An arginine on a loop stood out at this site on a gamma-glutamylcyclotransferase family protein from Bradyrhizobium ottawaense, offering a positive charge near a stretch of strands rich in proline, valine and leucine. The binder was a 65-residue minibinder with two helices. All structures and binding outcomes described here came from computational prediction, and none was measured.

Target sequence: MAEQVTIFFYGLFMDPEALEAKGLRPREVRQAYVERFTLRLGKRAALAASRGGRVYGTIMRLTHAEIDHLYSDPSVAAYRPEPVLAQLADGSGELALCFNLPTPPDEASSNPEYATALQAVARKMGLPEAYVAGIAP

Starting binder sequence: MTADELEELISEFFRRTTKIFKKIVEEGDDGMRKGVEFLEKYSEIQKELLERLRKAREEEERRKR

Modelled complex:
């Protein structure tokens, strides 16, 4: 059976080392972005619809078992899978899943500690610096 | 059609696909696998539409020069 799913990560999980530390084996890690979304920061990151927005991150391939393991943690139990159109640097596109909150945090919500950590991870993963700078602590 | 019009059609198609996916996942019994199988039926169509959008954007940019 084909057991691998392409997942778009936009929070701290976009770093494959974070997933490896949890015993997962992410495959085919590539930088990507999704159009028409903006990042919202509450306890953790979420996506909210935004007509002119864009969110960068990475796509990776994980097995269904690995996905179940990752999202069995209480800290991410509220996240639900939804499809996204991930775009790659070469201009090609790929259908992926992301995990998002059904009700994203309010626009005024903030989490400086998370924002600082996300900014460091986004920079480590080589996301565009203008985007990284916009992740305000 | 224009690149903007094509983008709107892609977004509408994807929005409807997302609704169906969420319903399949909510049905519970192995819904994640069934949802992924549903998406795979349309993955080549989505890739083709995104490629057409990319080409339309490039053509419109070329004409501005």
């Amino acid at each position: 059976m084909a057991e691998q799913v392409t997942i778009f990560f936009y929070g701290l999980f976009m770093d494959p080392e974070a997933l490896e530390a949890k015993g997962l084996r992410p495959r085919e890690v590539r930088q990507a972005y999704v159009e028409r979304f903006t990042l919202r920061l509450g306890k953790r990151a979420a996506l909210a619809a935004s007509r002119g927005g864009r969110v960068y991150g990475t796509i990776m391939r994980l097995t269904h078992a690995e996905i179940d393991h990752l999202y069995s943690d209480p800290s991410v139990a509220a996240y639900r899978p939804e499809p996204v159109l991930a775009q790659l640097a070469d201009g090609s596109g790929e259908l992926a899943l992301c995990f998002n909150l059904p009700t994203p945090p309010d626009e005024a919500s903030s989490n400086p500690e998370y924002a600082t950590a996300l900014q460091a991870v986004a920079r480590k993963m080589g996301l565009p610096e203008a985007y990284v700078a916009g992740i305000a602590p | 059609m224009t690149a903007d019009e094509l983008e709107e059609l892609i977004s509408e198609f994807f929005r409807r696909t997302t609704k169906i996916f969420k319903k399949i996942v909510e049905e519970g019994d192995d819904g994640m696998r069934k949802g992924v199988e549903f998406l795979e039926k349309y993955s080549e169509i989505q890739k083709e539409l995104l490629e057409r959008l990319r080409k339309a954007r490039e053509e419109e940019e070329r004409r501005k020069r």

That arginine was the target's R36. From the binder's first helix, E7 and E8 formed salt bridges with it and S11 made a hydrogen bond, while F14, T18 and F21 lay along the target strand from P81 to L85. The second helix ran from the target's H64 and I67, across L97 and L95, to G91. Each candidate was compared with the baseline, the best design up to that point, beginning with this starting sequence.

The first candidate changed L to F at position 39 and was computed to be strongly unfavorable. The binder's L39 had nestled against the target's P83, L95 and L97, but with phenylalanine no reliable complex emerged. A rigid ring may have been too bulky for that space, despite being nonpolar.

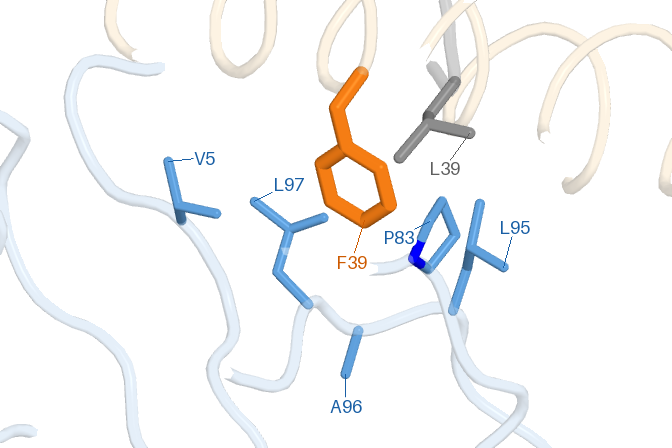
L to F at position 39 near the target's P83, L95 and L97, with the old side chain in gray, the new one in orange and target residues in blue. Each close-up shows one of several predicted models, with close polar atoms joined by dashes; only those that persist from model to model count as bonds in the text.

Swapping T to D at position 18 together with F to L at position 21 was also computed to be highly unfavorable. T18 had touched the target's P83, and F21 had covered P81, E82, P83 and L97. The placement became uncertain. Putting a charge beside proline and shrinking the ring could each have contributed.

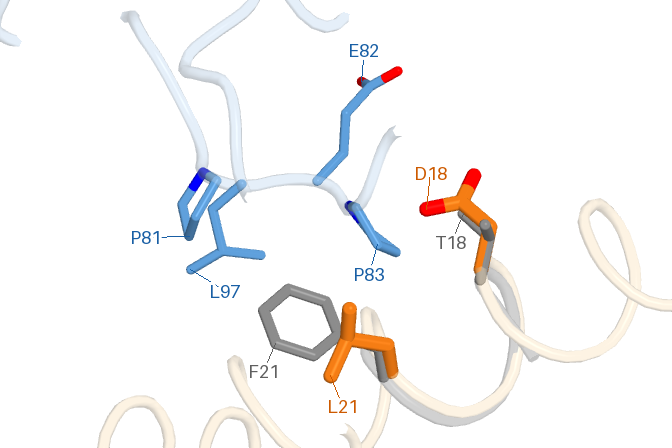
T to D at position 18 and F to L at position 21, overlaid on the baseline pose, with the target's P81, E82, P83 and L97.

For R to L at position 33, the computed effect was sharply unfavorable. The binder's arginine had paired with the target's E3 and rested against H64. Leucine lacked both its charge and its reach, which may explain why the prediction settled on no dependable arrangement.

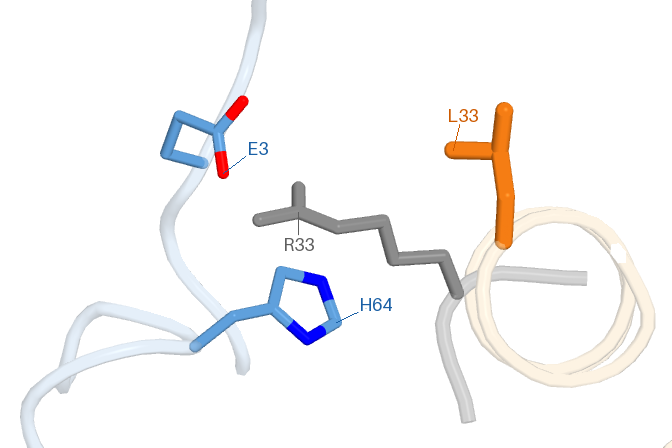
R to L at position 33, overlaid on the baseline pose, beside the target's E3 and H64.

Reversing a charge, E to R at position 7, was computed to be very unfavorable. A salt bridge partner for the target's R36 had become a second arginine, and the binder could not be placed with confidence. Repulsion between like charges was the natural inference.

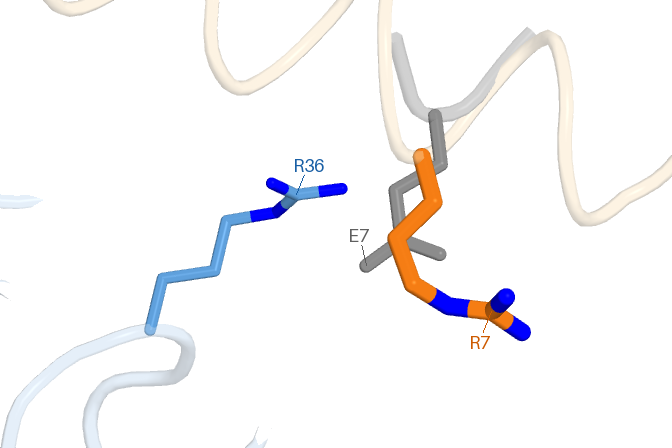
E to R at position 7, overlaid on the baseline pose, facing the target's R36.

Next came E to I at position 7 with L to M at position 39, a pair computed to be plainly unfavorable. I7 only grazed the target's R36, and M39 kept P83 and L95 but not L97. The binder shifted, and its S11 lost the hydrogen bond to R36. The missing salt bridge was a plausible cause, though the swaps were not separated.

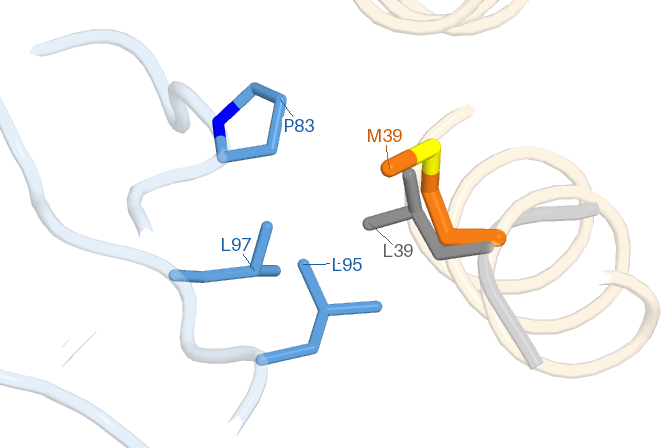
L to M at position 39, with the target's P83, L95 and L97.

A candidate with F to I at position 14 and V to S at position 36 was computed to be unfavorable by a wide margin. F14 had spanned the target's P83, V84, L85 and L95, while the binder's V36 had met V5 and H64. No trustworthy pose remained. Both swaps removed nonpolar surface, so either might have loosened the fit.

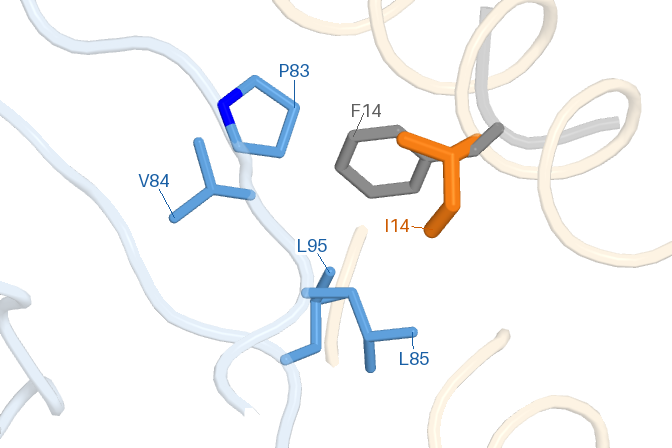
F to I at position 14, with the target's P83, V84, L85 and L95.

Combining M to V at position 32 with L to V at position 39 was computed to be clearly unfavorable. M32 had reached the target's I67, P81 and L97, whereas V32 merely brushed H64, P81 and L97. V39 retained only L95. The binder's V36 picked up L97, but that apparently did not compensate for the shorter side chains.

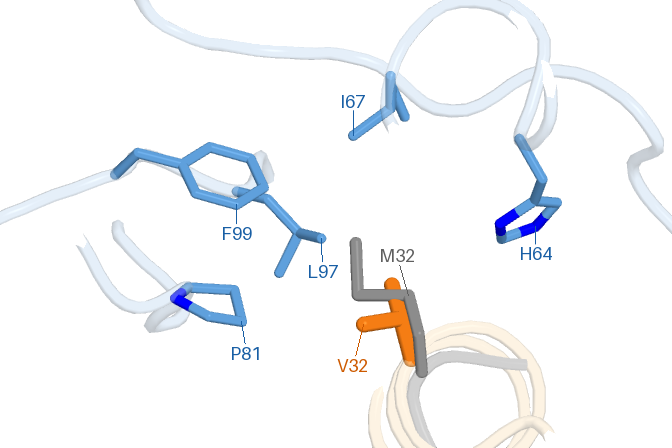
M to V at position 32, with the target's H64, I67, P81, L97 and F99.

The computed result of E to K at position 7 plus E to H at position 8 was heavily unfavorable. Both acids facing the target's R36 were gone, one replaced by a positive charge, and the complex was left poorly defined. This fitted the idea that R36 needed negative charge opposite it.

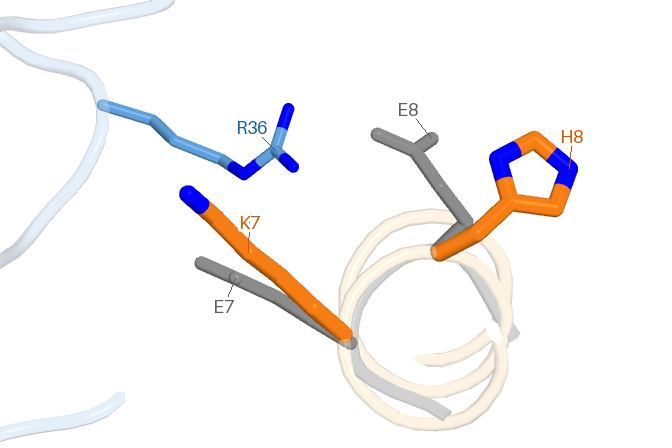
E to K at position 7 and E to H at position 8, overlaid on the baseline pose, beside the target's R36.

E to D at position 8 was computed to be about neutral. The shorter acid still bridged to the target's R36, suggesting that charge mattered more than length here. Elsewhere, the binder's E37 came close to the target's similarly charged E3. The starting design remained the baseline.

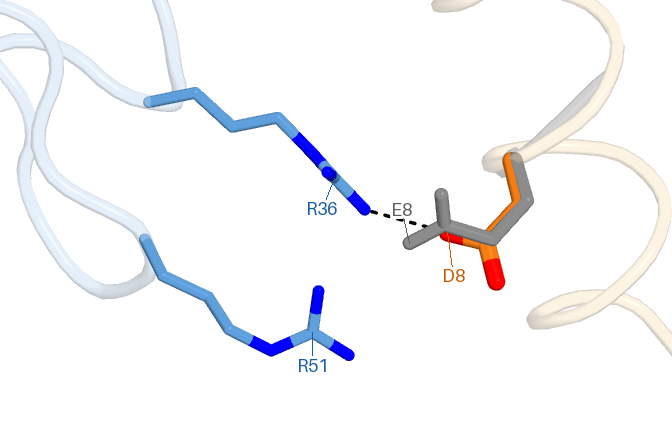
E to D at position 8, with the target's R36 and R51.

Changing S to P at position 11 and F to R at position 14 was computed to be distinctly unfavorable. P11 could not reproduce serine's hydrogen bond and scarcely met the target's R36. R14 left the patch around P83 and L85 for the target's F37, and the binder's R54 lost G91. Proline tends to disturb helices and arginine suits a greasy patch poorly, so both were suspects.

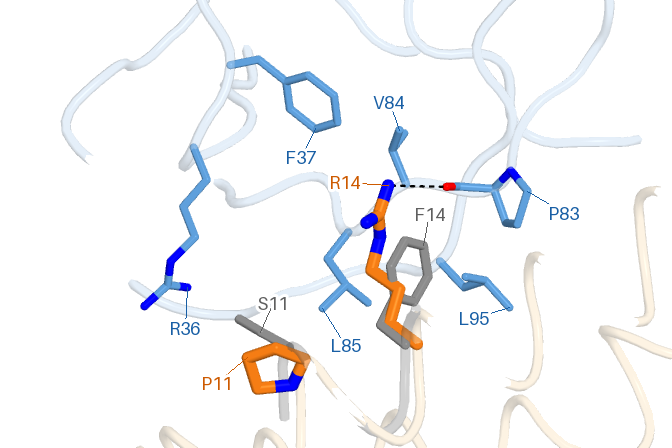
S to P at position 11 and F to R at position 14, with the target's R36, F37, P83 and L85.

With F to M at position 21 and Q to I at position 46, the computed change was strongly unfavorable. M21 held the target's P83 and L97 but gave up P81 and E82, and I46 touched L95 where glutamine had touched L85. The binder also lost the S11 hydrogen bond to R36, the M32 contact with L97 and the R33 salt bridge to E3. The disturbance thus spread well beyond the swapped positions.

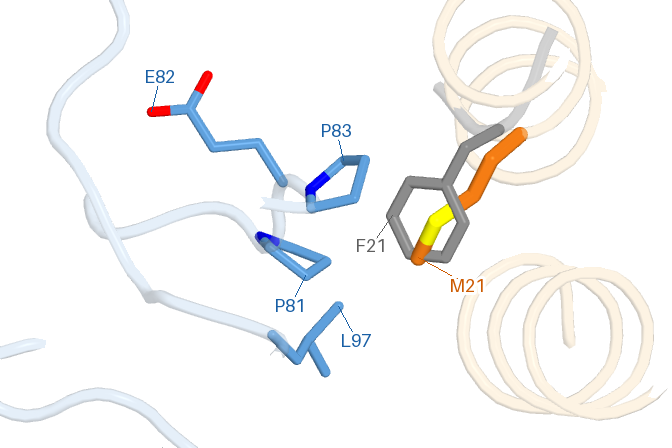
F to M at position 21, with the target's P81, E82, P83 and L97.

T to V at position 18, made alongside L to Q at position 50, was computed to be severely unfavorable. T18 had leaned on the target's P83, and L50 on L85 and G93. The new binder had no convincing placement. Valine resembles threonine in shape but lacks its hydroxyl, while glutamine makes a nonpolar contact polar, and either difference could have mattered.

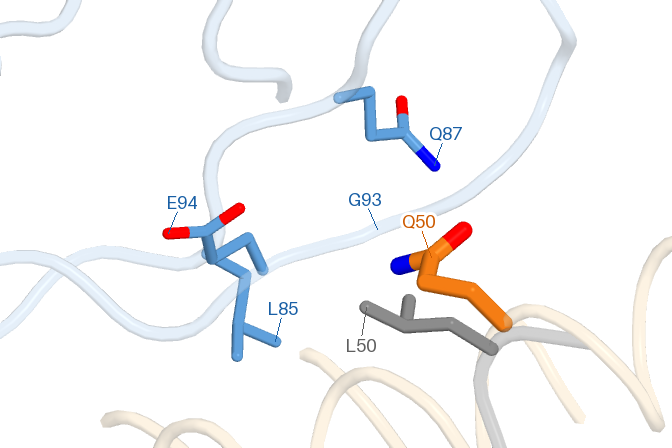
L to Q at position 50, overlaid on the baseline pose, with the target's L85, Q87, G93 and E94.

On its own, F to L at position 21 was computed to be highly unfavorable, again leaving the pose unresolved. This swap was therefore enough for a large loss without the aspartate at position 18. The broad phenylalanine ring probably covered the target's P81, P83 and L97 in a way that neither leucine nor methionine could.

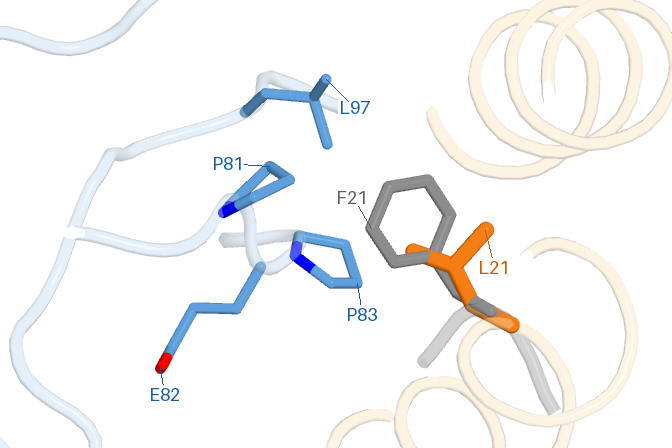
F to L at position 21, overlaid on the baseline pose, with the target's P81, E82, P83 and L97.

R to Q at position 33 was computed to be very unfavorable. Glutamine is polar but cannot form a salt bridge with the target's E3, and no credible complex was obtained. Since leucine had fared similarly, arginine's charge or its long reach past the target's H64 seemed important.

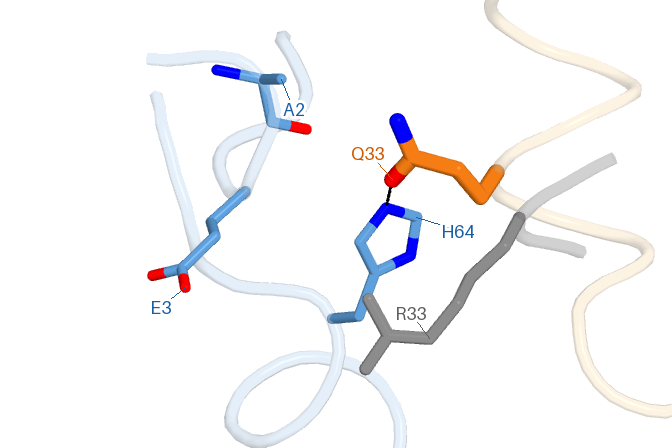
R to Q at position 33, with the target's A2, E3 and H64.

For L to W at position 50, the computed outcome was essentially unchanged. Tryptophan kept the target's G93 and traded L85 for Q87. This end of the interface seemed to have room for a large ring without rewarding it, and the swap was not kept.

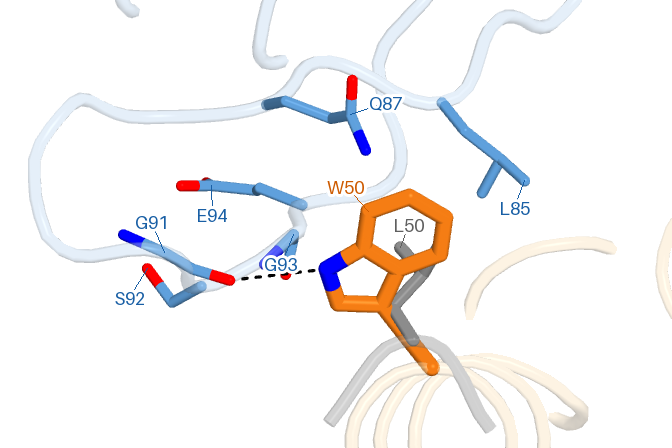
L to W at position 50, with the target's L85, Q87 and G93.

Pairing E to D at position 7 with M to I at position 32 was computed to make little difference. D7 preserved the salt bridge to the target's R36. I32 stayed on P81 and exchanged I67 and L97 for F99, while the binder's L39 slipped off L97. Keeping each position's chemical character apparently sufficed, and the baseline stood.

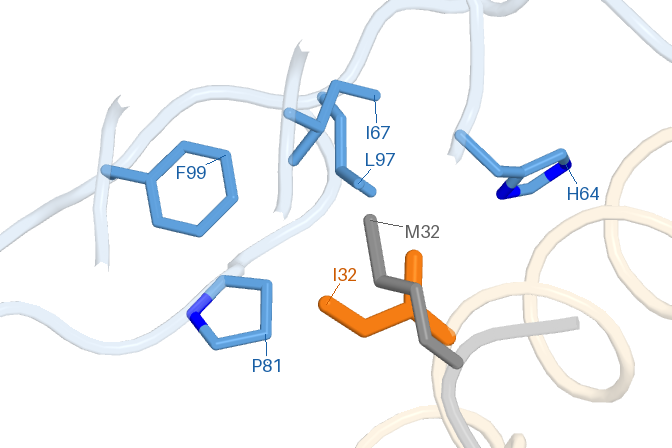
M to I at position 32, with the target's I67, P81, L97 and F99.

A candidate carrying E to S at position 8 and V to F at position 36 was computed to be plainly unfavorable. S8 made no lasting contact in place of the salt bridge to the target's R36. The binder's F36 kept the target's V5 but not H64, and L39 lost L97. Lost charge, added bulk or both could have been responsible.

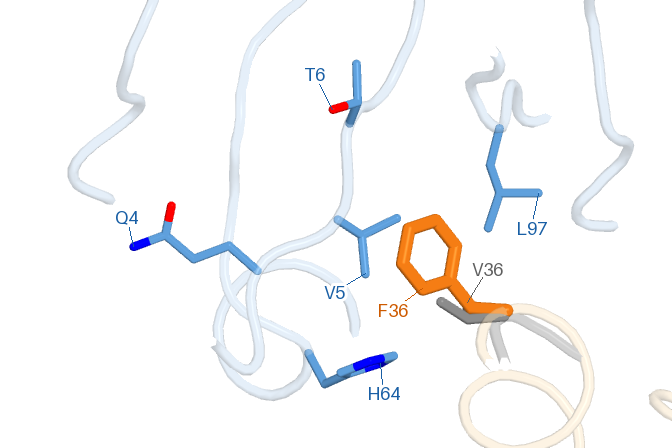
V to F at position 36, with the target's V5, H64 and L97.

S to Y at position 11 was computed to be strongly favorable. Serine's hydrogen bond to the target's R36 gave way to a ring lying against both R36 and L85. The binder's E8 gained a salt bridge with the target's R51, although L39 lost L97. Aromatic rings suit both arginine and leucine as neighbors, so tyrosine probably helped by joining the charged and nonpolar parts of the site. This candidate became the baseline.

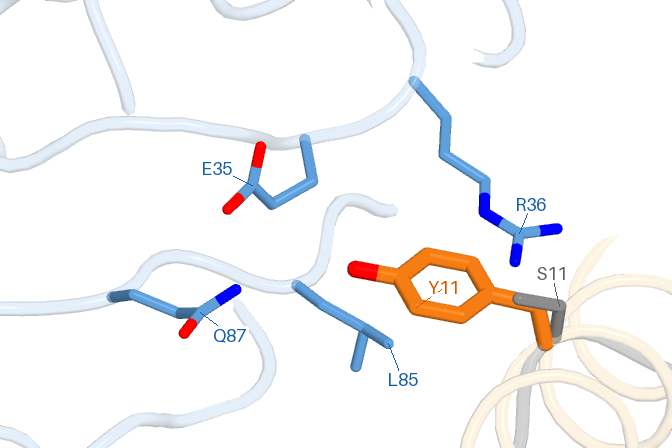
S to Y at position 11, with the target's R36 and L85.

On that background, S to N at position 43 with Q to F at position 46 was computed to be clearly favorable. S43 had hardly reached the target's L95, whereas N43 rested against it and hydrogen-bonded to its backbone. F46 kept glutamine's contact with L85 and added L95. An amide suits an exposed strand backbone and a ring suits leucines, but their shares of the gain were not separated. Both swaps were kept.

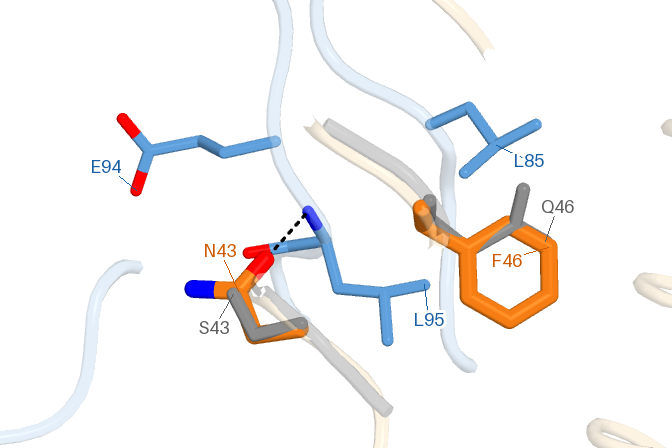
S to N at position 43 and Q to F at position 46, with the target's L85, E94 and L95.

The best design overall thus carried Y11, N43 and F46. Its complex was confidently predicted, and it was computed to be far more favorable than the start.

Final binder sequence: MTADELEELIYEFFRRTTKIFKKIVEEGDDGMRKGVEFLEKYNEIFKELLERLRKAREEEERRKR

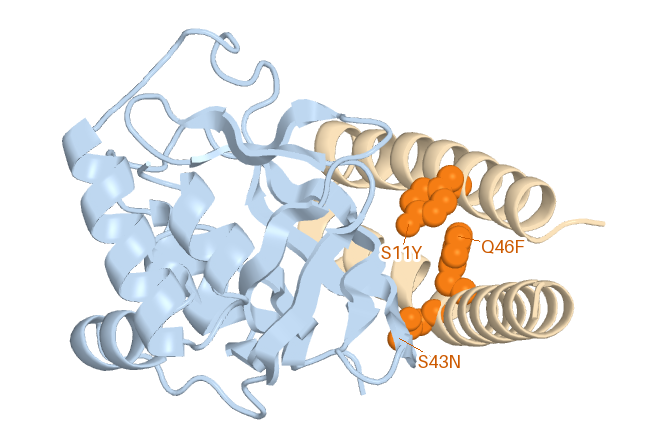
The final complex, with the target in pale blue, the binder in pale orange and the side chains that differ from the start as orange spheres.

Around the target's R36, the predictions favored acids at binder positions 7 and 8, with aspartate tolerated at either, and tyrosine at 11 reaching across to L85. Over the target's strands, they favored phenylalanine at 21 and, on evidence from paired swaps, at 14. The second helix did best with medium-sized nonpolar residues at 32, 36 and 39, and with N43 and F46 together against the target's L95 and L85. Arginine was preferred at 33, near the target's H64, although its salt bridge to E3 was absent from the final model, leaving the reason uncertain. Position 50 accepted leucine or tryptophan.

The clearest things to avoid, by these predictions, were a positive charge at 7, leucine at 21, phenylalanine at 39 and an uncharged replacement at 33. Paired swaps also cautioned against proline at 11, replacing T18, and shrinking the nonpolar contacts or making them polar. Overall, the modelled site favored negative charge facing its arginines and broad, well-fitted side chains across its proline and leucine surface.